User: The target is catabolic 3-dehydroquinase 1: MGKSILLINGPNLNLLGTREPQIYGSTTLADVEASCKAHAESLGATLATFQSNHEGAIIDRIQAARGNVDGIVINPGAFTHTSVAIRDALLGVGIPFIELHVSNVHAREPWRHHSYFSDKAAGIIVGLGVYGYKVAVEHVALNFKERAIL
The starting minibinder is: GYVIEIDSDGNESFRYDPKFPYKAPFIITADEEDDDKHHKHHKHHKHGKHGKHGKHRDFRVRVYFNSDDPEQMAMVLRLAKTAAAFAKEEAAAR

Modelled complex:
Amino acid sequence: MGKSILLINGPNLNLLGTREPQIYGSTTLADVEASCKAHAESLGATLATFQSNHEGAIIDRIQAARGNVDGIVINPGAFTHTSVAIRDALLGVGIPFIELHVSNVHAREPWRHHSYFSDKAAGIIVGLGVYGYKVAVEHVALNFKERAIL
Amino acid sequence: GYVIEIDSDGNESFRYDPKFPYKAPFIITADEEDDDKHHKHHKHHKHGKHGKHGKHRDFRVRVYFNSDDPEQMAMVLRLAKTAAAFAKEEAAAR
């Protein structure tokens, strides 16, 4: 039985591929999700995906993953810099996670330099554009440990 | 910590950089320099006539990590190569 992976995208990531394509390219979130699902399957893993603009919905989805998911790939969007609540949800379920950003947040506004997730993440991927998603999914599939029980 | 770099031509380098503090076991970046607008335009103007029109960008993948455990180093190297391979595939698909 292969690994079960959850990909979470935070606020505004549903606009990927349609805004600022010179920065982020024209690949949509749906394209990313389909590509990552196929890639996970090629590695013997499964991928579930979730995107929301609502902090509480992301928290609820993380809680629902408890005991059922081996690793989380999360692009928290702007919640990276504000959401202690999402951080606490990730720590509370005890699922290892990769923090992901399409852009290099350190090259943007100064308030984007702080992350509520990076000190607890199993790894950080920034500034690779949309191919960062497949890198993160592959890393979880190949290198995270399977958990039968907590 | 240690730094592995792989560029779009496939050149690999390895170095140690004591100035990169990080909390996670690894961080992968590309084009990590802050306020690098001038270098972007420099590539447009300095490296020849053909560079003005390219949406194709040269890439450089960097992986920072702070472990000398051989298994961790091997894993990070594989990860860097994977990132570079996907970056190359995305550039070619455009």
How does it sit?

Reply: Its third strand pairs with the target's strand through backbone hydrogen bonds from Phe26 and Ile28 to Ile124 and Val126. Its second helix lies against the target's helix around Tyr131, Val135 and His139. All structures and outcomes here come from computation, not measurement. Residues numbered above 94 are the target's; the others are the binder's unless stated.

User: Each round modifies the parent, the best design so far. With Ala24 to Pro, does the binder hold the target better or worse?

Reply: Worse, by prediction, so the parent stays. This loop position still touches Ile124, but Ile28 loses Leu128. Proline's rigid backbone may shift the adjoining strand.

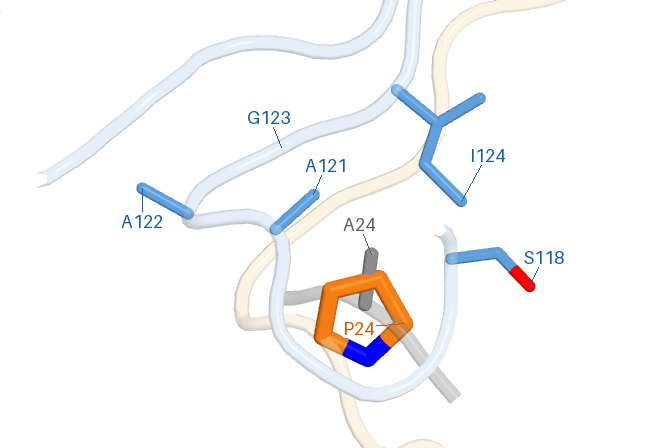
Ala24 to Pro near Ala122 and Ile124, with the old side chain gray, the new one orange and target residues blue. Dashes in these pictures mark polar contacts in a single prediction; some don't hold up in repeat predictions, and the text doesn't count them.

User: What does Phe86 to Tyr do to the interaction?

Reply: Nothing notable is predicted, and the parent stays. This helix position keeps Tyr131, Lys134 and Val135, adding hydrogen bonds to the target's His39 and Glu138. Losing the Thr82 bond to Glu138 and the Ile28 contact with Leu128 may offset that.

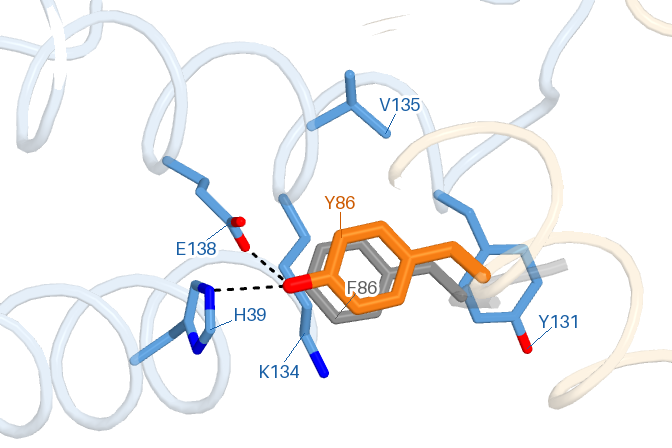
Phe86 to Tyr with the target's His39, Tyr131 and Glu138.

User: How does a variant with Ala24 to Val, Pro25 to Ser, Asp31 to Glu and Glu90 to Trp bind?

Reply: More weakly than the parent, in the model, so it is dropped. Val24 adds Ala121, Ser25 hydrogen-bonds to Ala122 through its backbone, and Trp90 reaches beyond Tyr131 to Leu128 and Gly129. Position 31 still only grazes Asn104, while Ile28 loses Leu128. Added contacts evidently guarantee nothing, though no single replacement can be blamed.

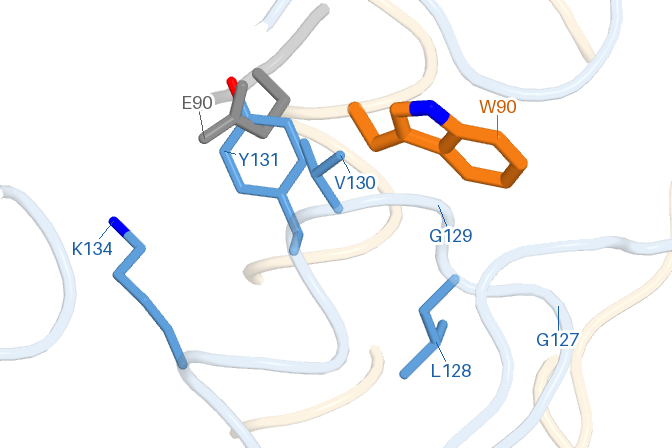
Glu90 to Trp with Leu128, Gly129 and Tyr131.

User: Is Phe26 to Ser better or worse?

Reply: Far worse in the prediction, and discarded. Phenylalanine lies against Gly123 and His139; with serine, the binder cannot be placed reliably. The ring probably anchors the strand by covering surface that a small polar side chain cannot.

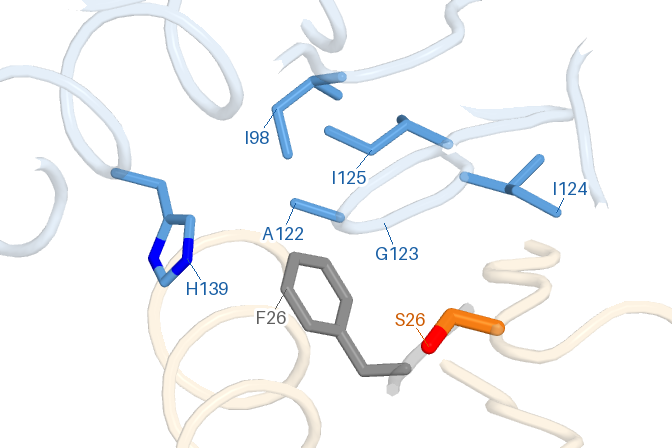
Phe26 to Ser with Gly123, Ile124 and His139.

User: What is the effect of Ile27 to Val?

Reply: It tightens the predicted interaction, giving a new parent. Both side chains are branched, suit a strand and touch Ile124, so the contacts leave the gain unexplained.

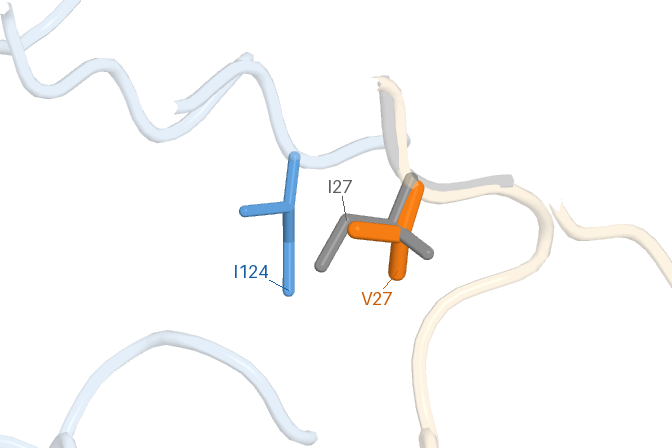
Ile27 to Val beside Ile124.

User: How does the Ile28 to Leu variant bind?

Reply: It is expected to bind more tightly and becomes the parent. Leucine keeps the backbone pairing and the contacts with Ile125 and Leu128. Phe26 now reaches Ile98, and Thr29 hydrogen-bonds to the Val126 backbone. Branching farther from the backbone may let the strand settle better.

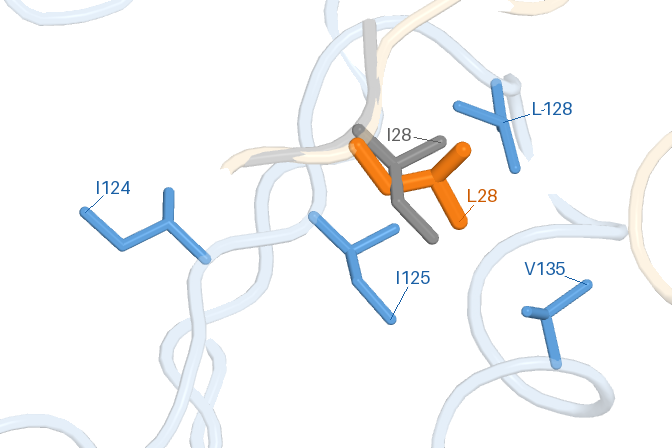
Ile28 to Leu with Ile125, Leu128 and Val135.

User: Does a variant carrying Phe26 to Tyr, Val27 to Leu, Ala30 to Gly and Glu89 to Asn fare better or worse than the parent?

Reply: Far worse, by prediction, so none of these is kept. Tyr26 hydrogen-bonds to His139 but loses Ile98, and Leu27 adds Val126. Gly30 trades Leu128 for a backbone bond to Val126, Thr29 loses its bond, and position 89 stays out of contact. Lost hydrophobic contact may matter, but the causes cannot be separated.

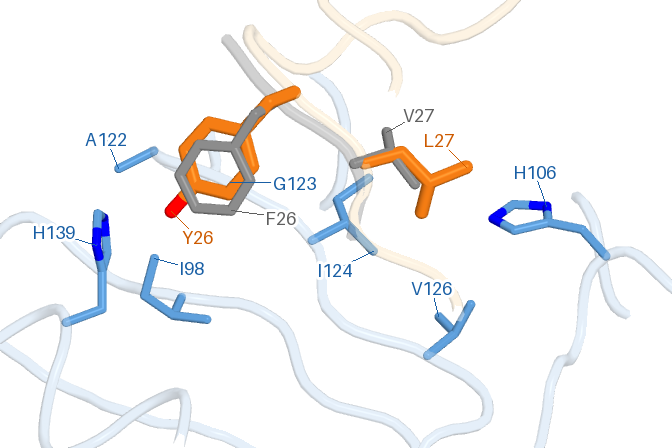
Phe26 to Tyr and Val27 to Leu with Ile98, Val126 and His139.

User: What does Glu90 to Met do?

Reply: The modelled interaction holds about level, and the parent stays. Methionine's nonpolar chain adds Leu128 alongside Tyr131. Ala30 gains a backbone bond to Val126 while Thr29 loses its own, possibly an even trade.

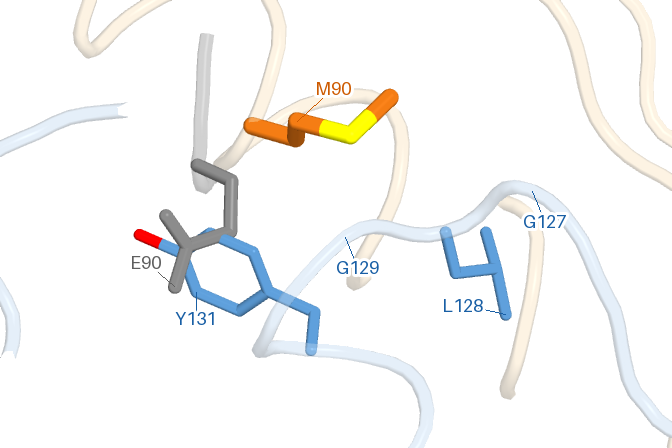
Glu90 to Met near Leu128 and Tyr131, with the old binder laid onto the new pose.

User: Describe binding with Ala24 to Leu, Pro25 to Ser, Phe26 to Leu and Tyr64 to Met.

Reply: It is predicted to be far weaker, and the set is dropped. No dependable bound arrangement emerges. Tyr64 has no lasting target contact in the parent, whereas the others touch the stretch from Ala122 to Ile124. Losing the Phe26 ring is a plausible cause, given the serine result, but is not isolated here.

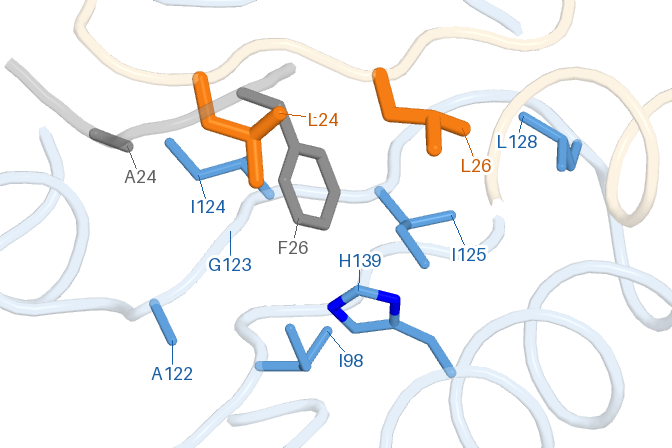
Phe26 to Leu and Ala24 to Leu near Ile124 and His139, with the variant laid onto the earlier design's pose.

User: Is Phe20 to Val better or worse?

Reply: Neither; predicted binding is about equal, so the parent stays. Neither side chain at this loop position holds a target contact. Lys23 loses Asp119, apparently at little cost.

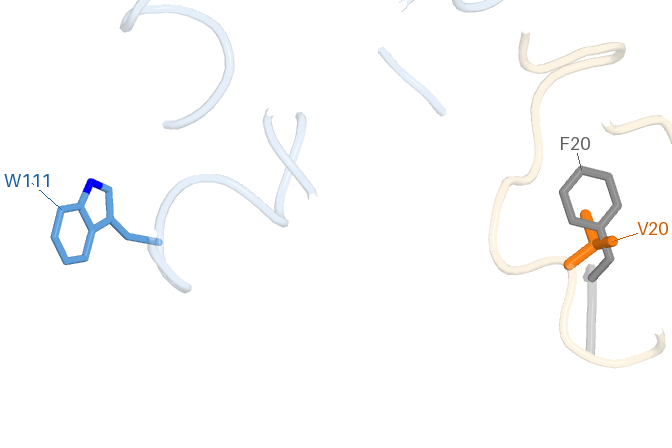
Phe20 to Val with Trp111.

User: What do Ala30 to Phe, Asp31 to Glu, Phe59 to Trp and Glu90 to Met do to the interaction?

Reply: They tighten it in the model, and all enter the parent. Phe30 keeps Leu128, adds Gly127 and pairs with the Val126 backbone, though Thr29 loses its bond there. Met90 adds Leu128, and Glu89 now meets Tyr131. Positions 31 and 59 make no lasting contact. Since Met90 alone is neutral, the new ring covering the target's loop is a likely but unproven contributor.

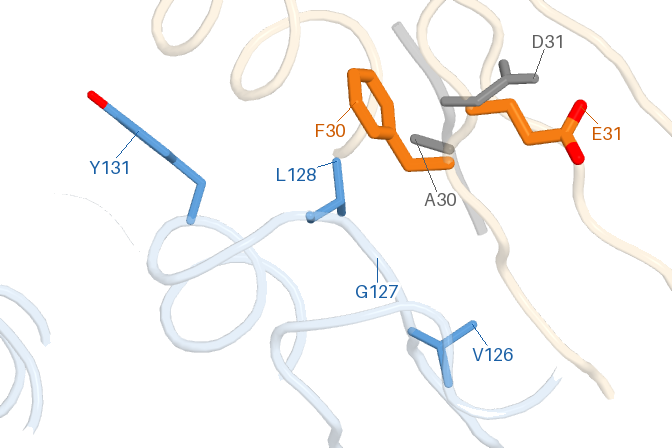
Ala30 to Phe and Asp31 to Glu with Val126, Gly127 and Leu128.

User: How does a variant with Val27 to Ile, Leu28 to Ile, Phe30 to Ala and Trp59 to Phe bind?

Reply: Far more weakly, by prediction, so the parent stands. These restore starting residues. Ile27 still touches Ile124 and position 59 stays clear, but Ile28 loses Leu128, and Ala30 gives up Gly127 and the Val126 bond. Along the helix, Arg78 also loses a hydrogen bond to Asn143. The result fits the earlier gains without apportioning them.

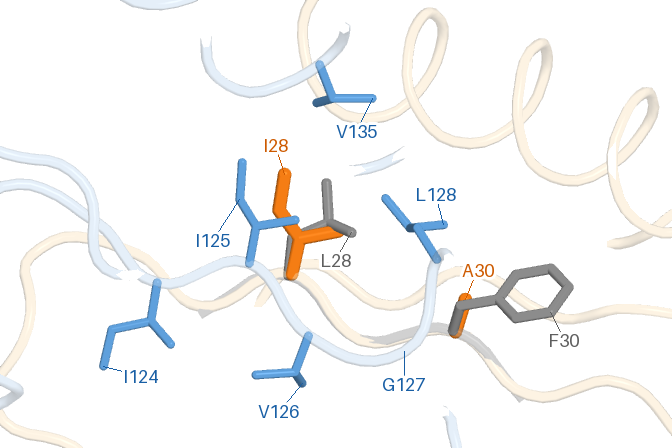
Leu28 to Ile and Phe30 to Ala with Ile125, Val126 and Leu128.

User: Is Leu28 to Phe better or worse?

Reply: Far worse in the prediction, and not kept. The backbone bonds and Ile125 contact survive, but position 28 and Met90 lose Leu128, Phe26 loses Ile98, and Glu89 loses Tyr131. The ring is probably too bulky here and displaces its neighbours.

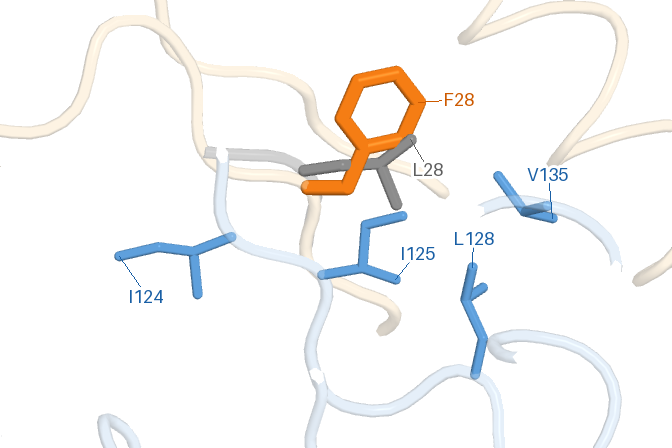
Leu28 to Phe with Ile125, Leu128 and Val135.

User: What do Leu28 to Thr, Ala83 to Leu, Ala87 to Asp and Glu89 to Asp do?

Reply: They greatly loosen the predicted interaction and are dropped. Thr28 keeps Ile125 but loses Leu128, and its backbone pairing with Val126 gives way to a different hydrogen bond. Phe30 loses its Val126 bond too. Leu83 and Asp89 retain Val135 and Tyr131 respectively, while Asp87 loses alanine's faint contact with Leu128. A small polar residue may suit position 28 poorly, though the helix replacements could contribute.

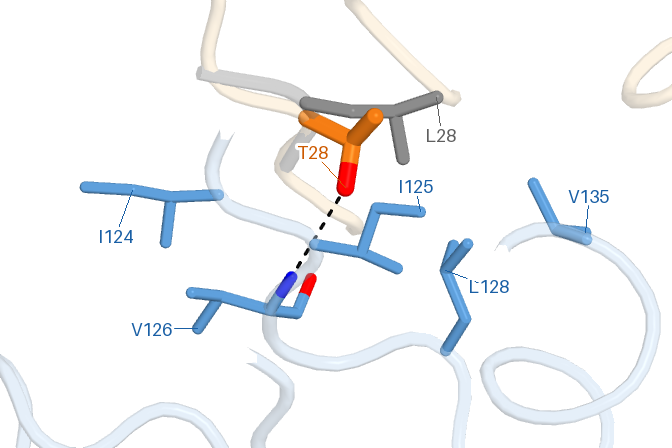
Leu28 to Thr with Ile125, Val126 and Leu128.

User: Describe binding with Tyr22 to Ala, Thr29 to Val, His53 to Asn and Phe86 to Met.

Reply: It is computed to be tighter, making this the parent. Val29 rests against Val126 as threonine does, and Met86 keeps Tyr131, Lys134 and Val135. Ala22 loses tyrosine's glancing contact with His106, and position 53 stays clear. Phe26 gains Ile125, while Leu28 loses Leu128 and Lys23 loses Asp119. Nonpolar valine and flexible methionine may fit better, but the contacts single out neither.

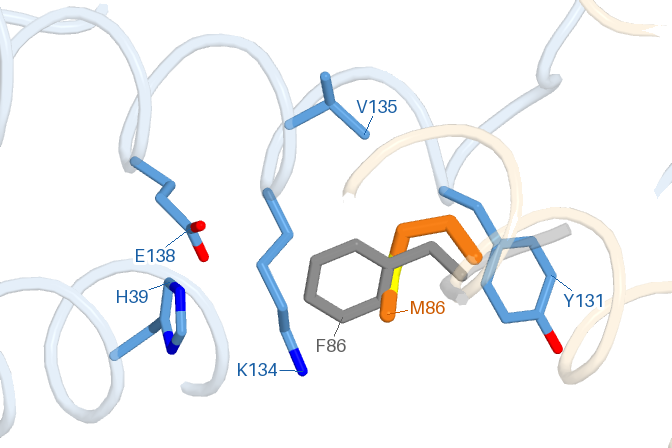
Phe86 to Met with Tyr131, Lys134 and Val135.

User: Which design is best overall?

Reply: This latest parent, with a confidently modelled interface and far better predicted binding than the start: GYVIEIDSDGNESFRYDPKFPAKAPFVLVFEEEDDDKHHKHHKHHKHGKHGKNGKHRDWRVRVYFNSDDPEQMAMVLRLAKTAAAMAKEMAAAR

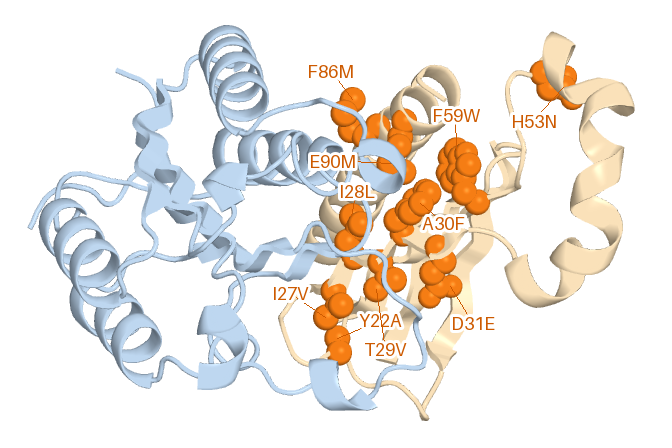
The final complex, with the target pale blue, the binder pale orange and side chains that differ from the start as orange spheres.

User: What does this target want from a binder?

Reply: The predictions favor a hydrophobic strand whose positions 26, 28 and 30 pair with the backbone of Ile124 and Val126. Phenylalanine suits 26, against Ile98, Ile125 and His139, with valine at 27 and leucine at 28. Val29 and a Phe30 ring over Gly127 and Leu128 also fit, though their support comes from combined replacements.

Alongside, the best design lays a largely nonpolar helix face on the target: Met75 and Leu79 at His139, Ala83 at Val135, and Met86 and Met90 at Tyr131, with Thr82 hydrogen-bonding to Glu138. Position 86 accepts either a ring or methionine.

The predictions argue against proline at 24, serine at 26 and phenylalanine at 28, and less directly against tyrosine or leucine at 26 and threonine at 28. Extra hydrogen bonds alone are no assurance of improvement; side chains that fit closely along the paired strand appear to matter more.